Student: The target is a flavodoxin from Lentilactobacillus, with this sequence: MAENEWQDVKSLVLYFSLTGNTEHAAEQIQEIVGGDMQRIVPINPYPDDFNDYMRVAKHEMELQLFPPVATTIPDLQKYDVIFIGYPTWWSEPPRIIDSVFDKFEFAGKKIIVFSTSSGTPFEATQPHIKQLIEDDQALMIAGFRCDGDSENIKNQLAAVHLTY

The starting binder is a nanobody of 121 residues: QVQLVESGGGLVQAGGSLRLSCAASGFTFSIWPMRWYRQAPGKEREWVAAITAGKGKTYYADSVKGRFTISRDNAKNTVYLQMNSLKPEDTAVYYCNVVVTSSTGTLTEYWGQGTQVTVSA

This is the structural model for those sequences.
């Protein structure tokens, strides 16, 4: 993937990260594509303690709880491509990702999805995230799991068709 | 103090309609998703419908899809359940529900008192 191909594309790397794995992946993507980065932050933070935040996360997934998003994105309409990144919770995107699609308008955007996990493939999360994107009248143009290897990210991005 | 107060239940013939209301207070209604549950005699409470706070996306249990419609009015702090083509199987106490996360990360689940819906054959 040539860095010059991305220089003319206005990109936003939008991500949710609790333990830093997804933030690291977002940083690797931004280094390649040169766009803006924006962390997704809930109005009410997750607890710091591992057992406590796992309990909250489990409740969100089991009960379909959509935590409100505090994040604002100034001038969202300027971006051509939106990267959406998340850790994998019980083989799905966290419910705060549903809240992101509830808060922001992505209609007409090209969306690239990246997930992090210890081993769960991106495809496990795809049915849910693809539905959110399609419901918002956006287009998912790629999706992949990040495993900490920047060469994997480079290879995935090289396969993306930015122009139709 | 969070309060949820359901109303609009009653007795109705099969094939009929009812509209339930849930008046909410004591929290910032406009940012929290709202849910309806029901509990039939001798059964566990079951989820019926949900609506998001932003775009108002709606979700339904399979047993009610196409017959029930959830909606909300943020100006009135009220969530509604329009129930059409009612069946005897819809007989239950219907509950409004919200789960609020505090500034300390504690999840607190709030329920209304419920409103009885009885559908006669």
């Amino acid at each position: 993937m040539a860095e010059n191909e991305w220089q003319d594309v206005k990109s936003l790397v939008l991500y949710f990260s609790l333990t830093g794995n997804t933030e690291h992946a977002a940083e690797q993507i931004q280094e390649i594509v040169g766009g803006d980065m924006q962390r997704i932050v809930p109005i009410n933070p997750y607890p710091d303690d591992f057992n406590d935040y796992m309990r909250v996360a489990k409740h969100e997934m089991e009960l379909q709880l959509f935590p409100p998003v505090a994040t604002t994105i100034p001038d969202l309409q300027k971006y051509d491509v939106i990267f959406i990144g998340y850790p994998t919770w019980w083989s799905e995107p966290p419910r705060i990702i549903d809240s992101v699609f509830d808060k922001f308008e992505f209609a007409g955007k090209k969306i690239i999805v990246f997930s992090t996990s210890s081993g769960t493939p991106f495809e496990a999360t795809q049915p849910h995230i693809k539905q959110l994107i399609e419901d918002d009248q956006a287009l998912m143009i790629a999706g992949f799991r990040c495993d900490g290897d920047s060469e994997n990210i480079k290879n995935q991005l090289a396969a993306v068709h930015l122009t139709y | 103090q969070v309060q949820l107060v359901e109303s609009g239940g009653g007795l109705v013939q099969a094939g009929g309609s009812l509209r339930l209301s849930c008046a909410a207070s004591g929290f910032t209604f406009s940012i929290w998703p709202m849910r309806w549950y029901r509990q039939a005699p001798g059964k566990e409470r079951e989820w019926v419908a949900a609506i998001t706070a932003g775009k108002g996306k709606t979700y339904y249990a399979d047993s009610v899809k196409g017959r029930f419609t959830i909606s909300r009015d943020n100006a009135k702090n009220t969530v509604y359940l329009q129930m059409n083509s009612l069946k005897p199987e819809d007989t239950a106490v219907y509950y409004c529900n919200v789960v609020v996360t505090s500034s300390t990360g504690t999840l607190t689940e709030y329920w209304g008192q419920g409103t009885q819906v009885t559908v006669s054959a």

Numbering each chain sequentially, with no antibody scheme, how does the binder sit?

Tutor: All structures and binding outcomes here come from prediction, not measurement. In CDR1, I31 and W32 rest against target P68, and P33 against target F66, both in a loop. In CDR2, T52 contacts target F66 and D102, and hydrogen-bonds to that aspartate, as do the backbones of binder G54 and K55. K55 also bonds to the backbone of target F101 and F104 and forms salt bridges with target E105 and D136. In CDR3, V99 meets target L65, the T101 backbone bonds to target N44, and L107 lies against target H59 and L65.

Student: What would you expect if R35F were applied to the binder?

Tutor: Expect weaker binding, likely. R35 in CDR1 only grazes target L63, Q64 and L65, yet the phenylalanine mutant has no reliable placement. Such faint contacts don't explain the loss. The starting design remains the current lead.

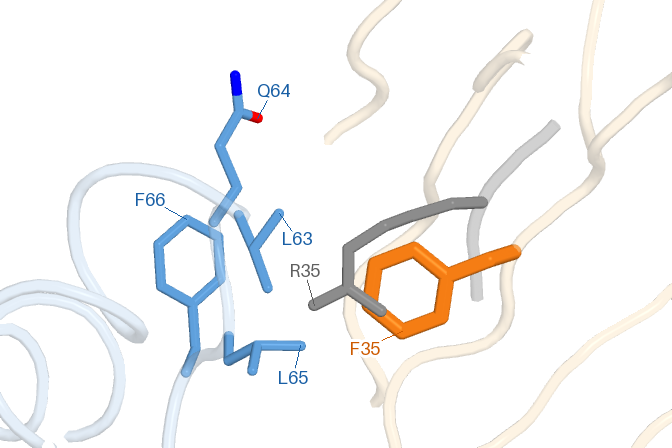
Binder mutation R35F with target L63, Q64, L65 and F66, showing the old side chain in gray, the new in orange and target residues in blue. Dashes in these pictures mark polar contacts in a single prediction; the description keeps to bonds found in a majority of the models.

Student: How would K57T change the binder's engagement with the target?

Tutor: It weakens predicted engagement. K57 in CDR2 sits at the edge of target D102, L132 and D135, and with threonine the binding position becomes uncertain. A long, positive side chain may suit this acidic neighborhood even without close contact.

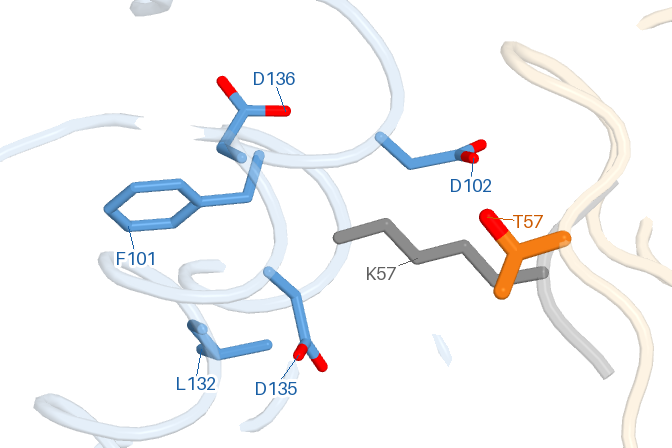
Binder mutation K57T with target F101, D102, L132, D135 and D136.

Student: What does G105D do to the binder's affinity?

Tutor: Lowers it, in the prediction. G105 in CDR3 skims target P45, P47 and V56, and the mutant finds no clear docking position. Perhaps there is little room for a side chain, or the loop needs glycine's flexibility.

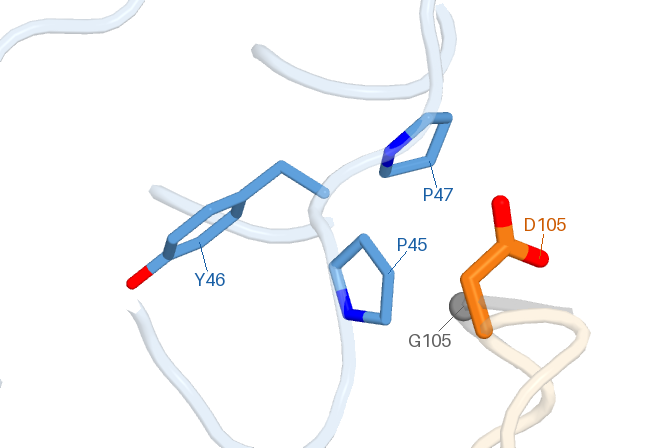
Binder mutation G105D with target P45, Y46 and P47.

Student: What would you expect from T52R?

Tutor: Expect much weaker binding. The binder's threonine fits against target F66 while hydrogen-bonding to D102, whereas arginine yields no dependable complex. Its charge complements an aspartate, but it is probably too large for this spot.

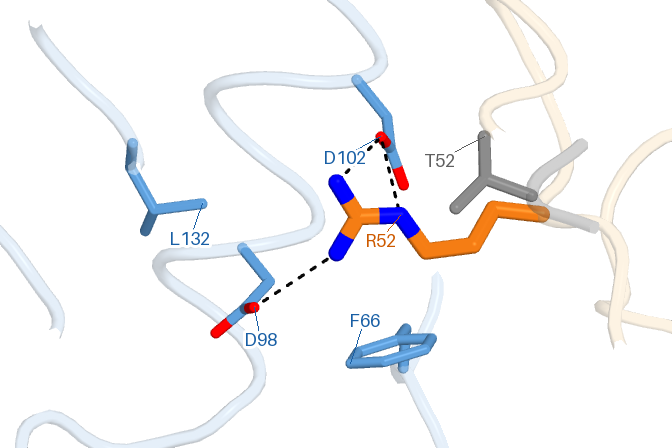
Binder mutation T52R with target F66, D98, D102 and L132.

Student: How would K55R change engagement?

Tutor: It weakens modelled engagement, leaving the pose unresolved. The binder's lysine links the backbone of target F101 and F104 with the acidic E105 and D136. Arginine keeps the charge, but its broad, flat tip may fit that arrangement less well.

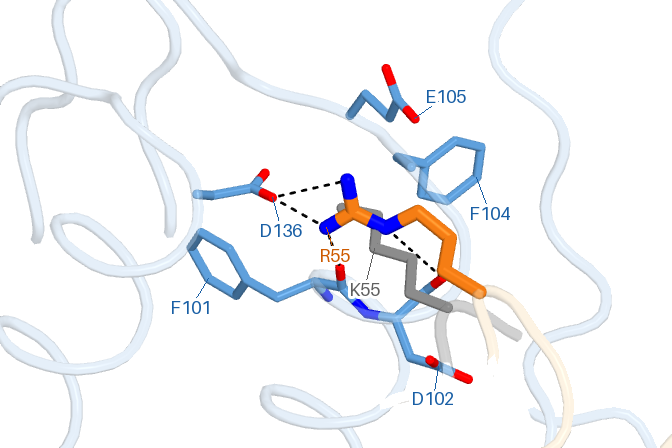
Binder mutation K55R with target F101, D102, F104, E105 and D136.

Student: What does L107Y do to affinity?

Tutor: Raises it, by prediction. The CDR3 leucine touches target H59 and L65. Tyrosine keeps L65, reaches V56 and E60 on the target's helix, and hydrogen-bonds to E60. A ring with a polar tip seems to suit this partly greasy, partly charged surface. Binder T52 loses its contact with target F66, and K55 its bridge to target E105, but this mutant still becomes the current lead.

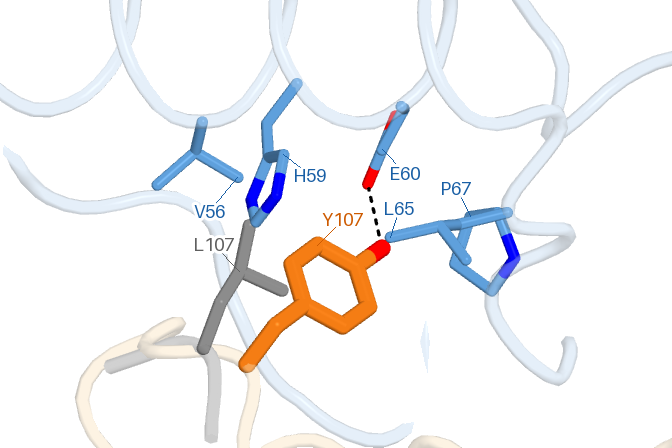
Binder mutation L107Y with target V56, H59, E60, L65 and P67.

Student: What would you expect if G105T were added to that lead?

Tutor: Expect weaker binding, likely. Where glycine brushes target P45 and V56, threonine presses against target P47, and binder K55 regains its bridge to target E105. Those gains don't explain the decline. As with aspartate, a side chain may disturb the loop's shape.

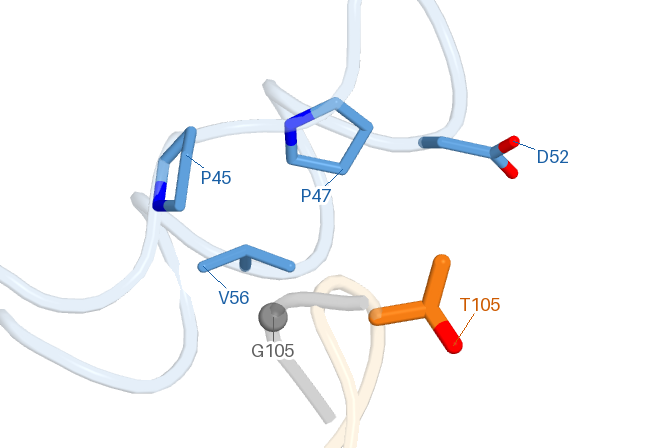
Binder mutation G105T with target P45, P47, D52 and V56.

Student: How would K55I change engagement?

Tutor: It sharply weakens predicted engagement, and no settled pose emerges. Isoleucine's side chain can neither bond to the backbone of target F101 and F104 nor pair with target D136, which probably accounts for the loss.

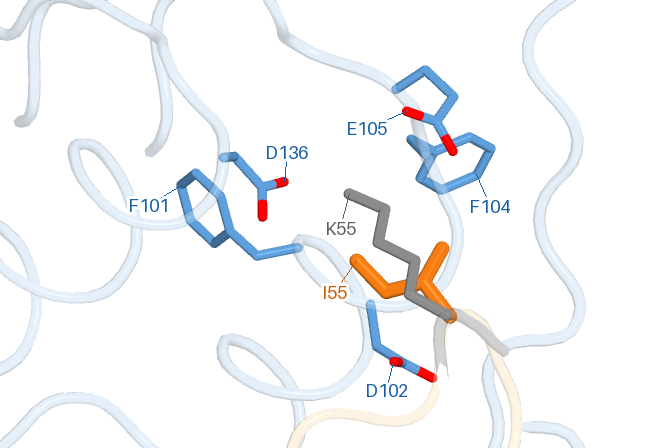
Binder mutation K55I with target F101, D102, F104, E105 and D136.

Student: What does T104S do to affinity?

Tutor: Nothing meaningful; computed affinity holds steady. Either residue at this CDR3 position only grazes target P47, so threonine's methyl group appears dispensable. Binder K55 recovers its bridge to target E105, but the mutation is not kept.

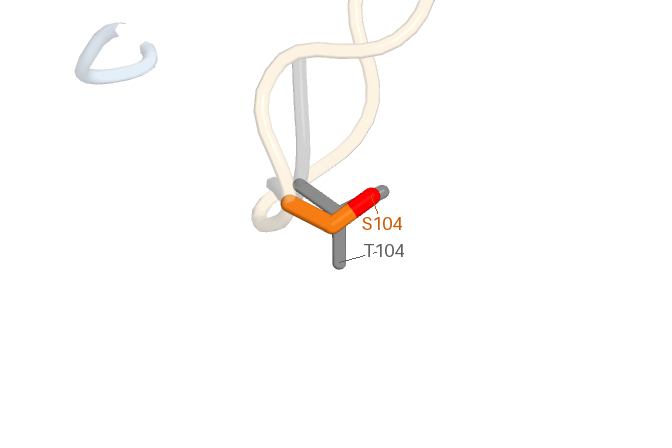
Binder mutation T104S, with no target residue close enough to draw.

Student: What would you expect from K55L?

Tutor: Expect far weaker binding. Lysine's polar links to target F101, F104 and D136 give way to a complex too uncertain to interpret. Both leucine and isoleucine fare badly, suggesting that the missing charged tip matters more than where the chain branches.

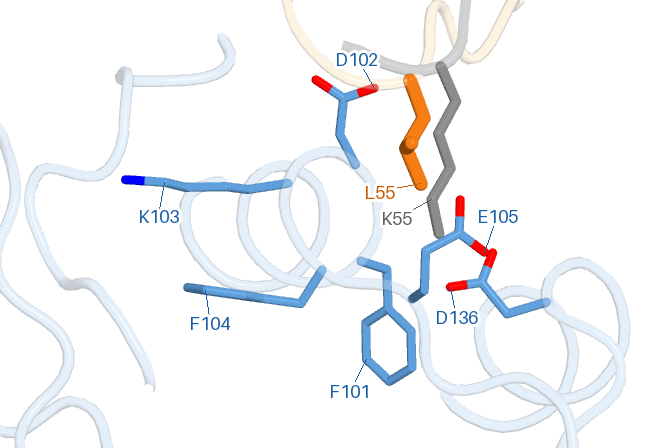
Binder mutation K55L with target F101, D102, K103, F104, E105 and D136.

Student: How would R35Y change engagement?

Tutor: It greatly weakens modelled engagement. Arginine scarcely reaches target L63 and L65, while tyrosine rests on L65 and bonds to the backbone of target Q64. Binder Y59 also gains contact with target F66. The contacts don't explain this result: a busier interface need not be a better one.

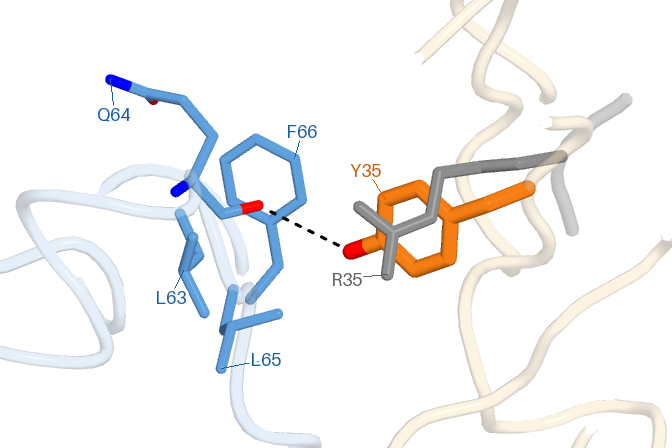
Binder mutation R35Y with target L63, Q64, L65 and F66.

Student: What does R35G do to affinity?

Tutor: Lowers predicted affinity steeply. Arginine's contact with target L63 and L65 is marginal, yet with glycine the binder cannot be placed reliably. The side chain may help support the binder's own surface.

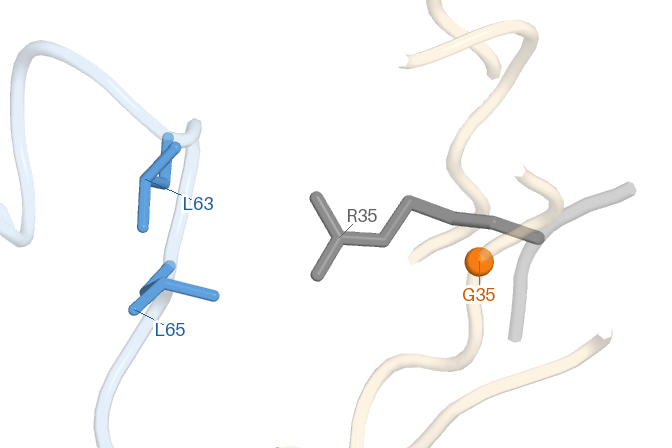
Binder mutation R35G with target L63 and L65.

Student: What would you expect from Y107T?

Tutor: Expect much weaker binding, with no well-defined pose. The binder's tyrosine spans target V56, E60 and L65. Threonine also has a hydroxyl, but is probably too short to cover that surface or bond to E60.

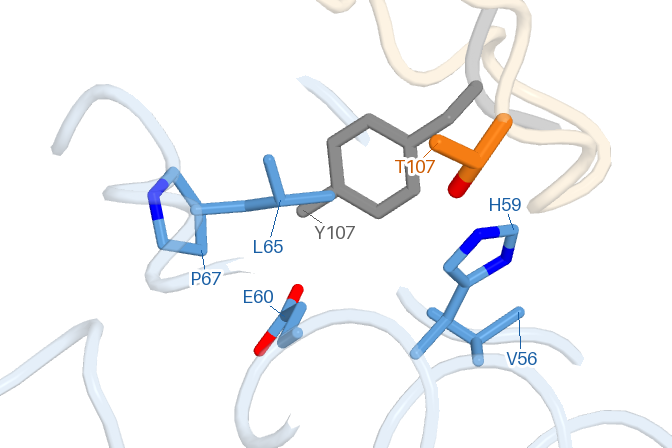
Binder mutation Y107T with target V56, H59, E60, L65 and P67.

Student: How would P33Q change engagement?

Tutor: It greatly strengthens predicted engagement. In the current lead, this CDR1 proline hardly meets target F66, whereas glutamine hydrogen-bonds to the backbone of target Q64. Binder R35 gains a bond to the backbone of target L63, and T52 returns to target F66. Glutamine's reach and amide may seat the binder better along this loop. The current lead now carries P33Q and L107Y.

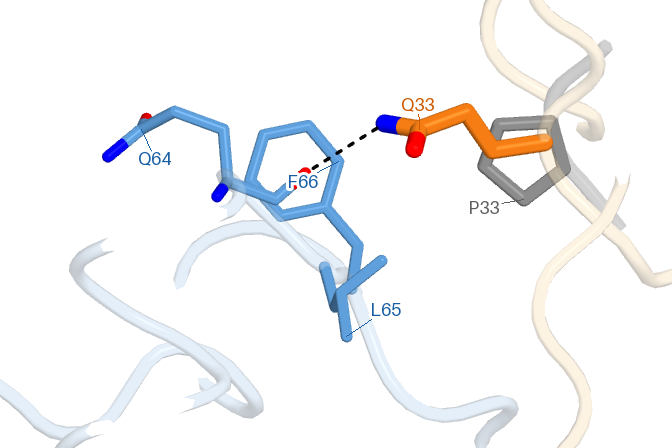
Binder mutation P33Q with target Q64, L65 and F66.

Student: What does G56R do to affinity?

Tutor: Nothing meaningful is predicted. Glycine and arginine alike only skim target D102 from CDR2, so the added charge finds no salt bridge. Binder K55 picks up packing against target F101, but the current lead stays as it is.

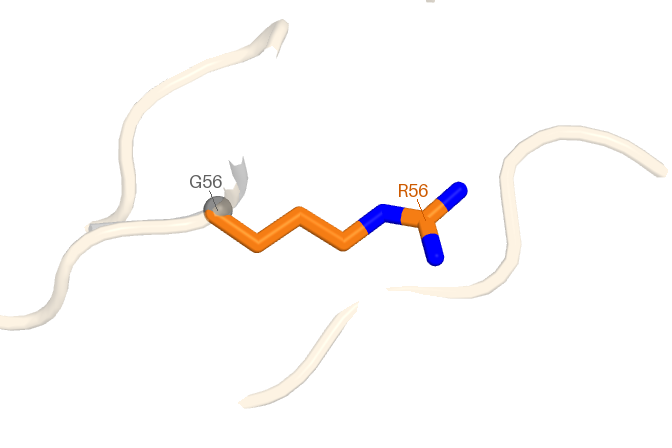
Binder mutation G56R, with no target residue close enough to draw.

Student: What would you expect if R35F were applied to the current lead?

Tutor: Expect stronger binding, probably. Phenylalanine trades arginine's bond to the backbone of target L63 for hydrophobic contact with target L65, and binder Q33 now settles against L65 too. The same mutation harms the starting design, so its value depends on context. Nearby Q33 may position the ring, though the two backgrounds also differ at binder position 107. This mutant becomes the current lead.

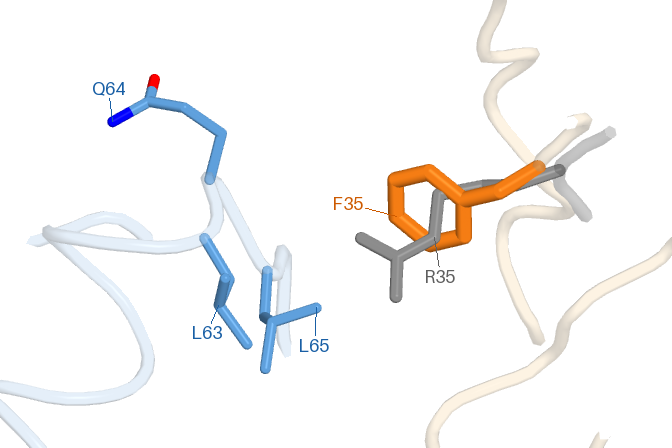
Binder mutation R35F with target L63, Q64 and L65.

Student: How would S103P change engagement?

Tutor: It leaves computed engagement about the same. The CDR3 serine brushes target N44, and proline lightly touches both N44 and P45. The position seems peripheral, and the mutation is not carried forward.

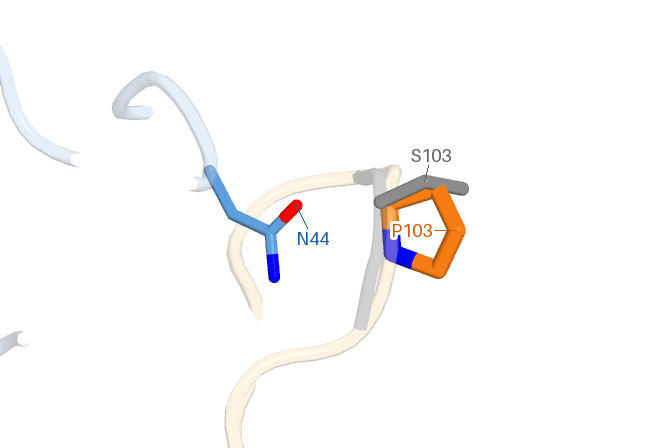
Binder mutation S103P with target N44.

Student: Which design comes out best overall?

Tutor: The one combining P33Q, R35F and L107Y. It is predicted to bind far better than the start, with a confidently modelled interface. Its sequence is: QVQLVESGGGLVQAGGSLRLSCAASGFTFSIWQMFWYRQAPGKEREWVAAITAGKGKTYYADSVKGRFTISRDNAKNTVYLQMNSLKPEDTAVYYCNVVVTSSTGTYTEYWGQGTQVTVSA

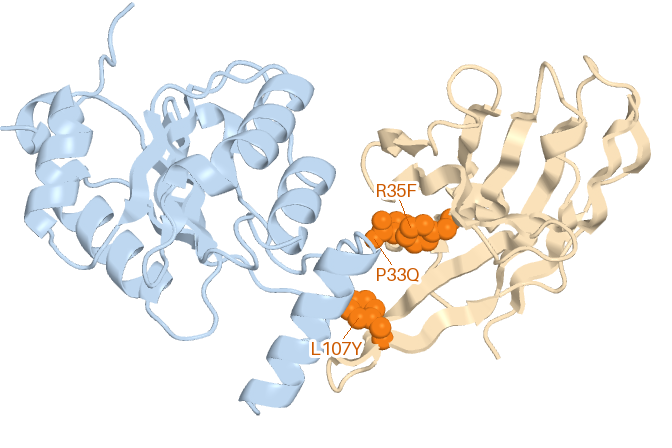
The whole final complex, with the target in pale blue, the binder in pale orange and side chains that differ from the start as orange spheres.

Student: So what does this target want from a binder?

Tutor: Along the target's loop from Q64 to P68, the predictions favor hydrophobic cover combined with hydrogen bonds to the backbone. In the final design, binder Q33 bonds to the backbone of target Q64 and F66. Binder F35 and V99 cover target L65, Y59 meets target F66, and I31 and W32 rest on target P68.

At the target's acidic patch, they favor a small, polar threonine at binder position 52 and lysines at 55 and 57. T52 and the CDR2 backbone hold target D102, K55 pairs with target E105 and D136, and K57 with target D135. On the target's helix from V56 to E60, they favor tyrosine at binder position 107, which offers both a ring and a bond to E60. Binder T101 adds hydrogen bonds to target N44.

On the binder, they disfavor arginine at 52, replacing K55 with arginine or especially a hydrophobic residue, shortening K57 or Y107 to threonine, and putting aspartate or threonine in place of G105. The mutations at 56, 103 and 104 make little difference. Position 35 needs care: phenylalanine, tyrosine and glycine all lose ground alongside P33, while phenylalanine is favored with Q33 and Y107 in place.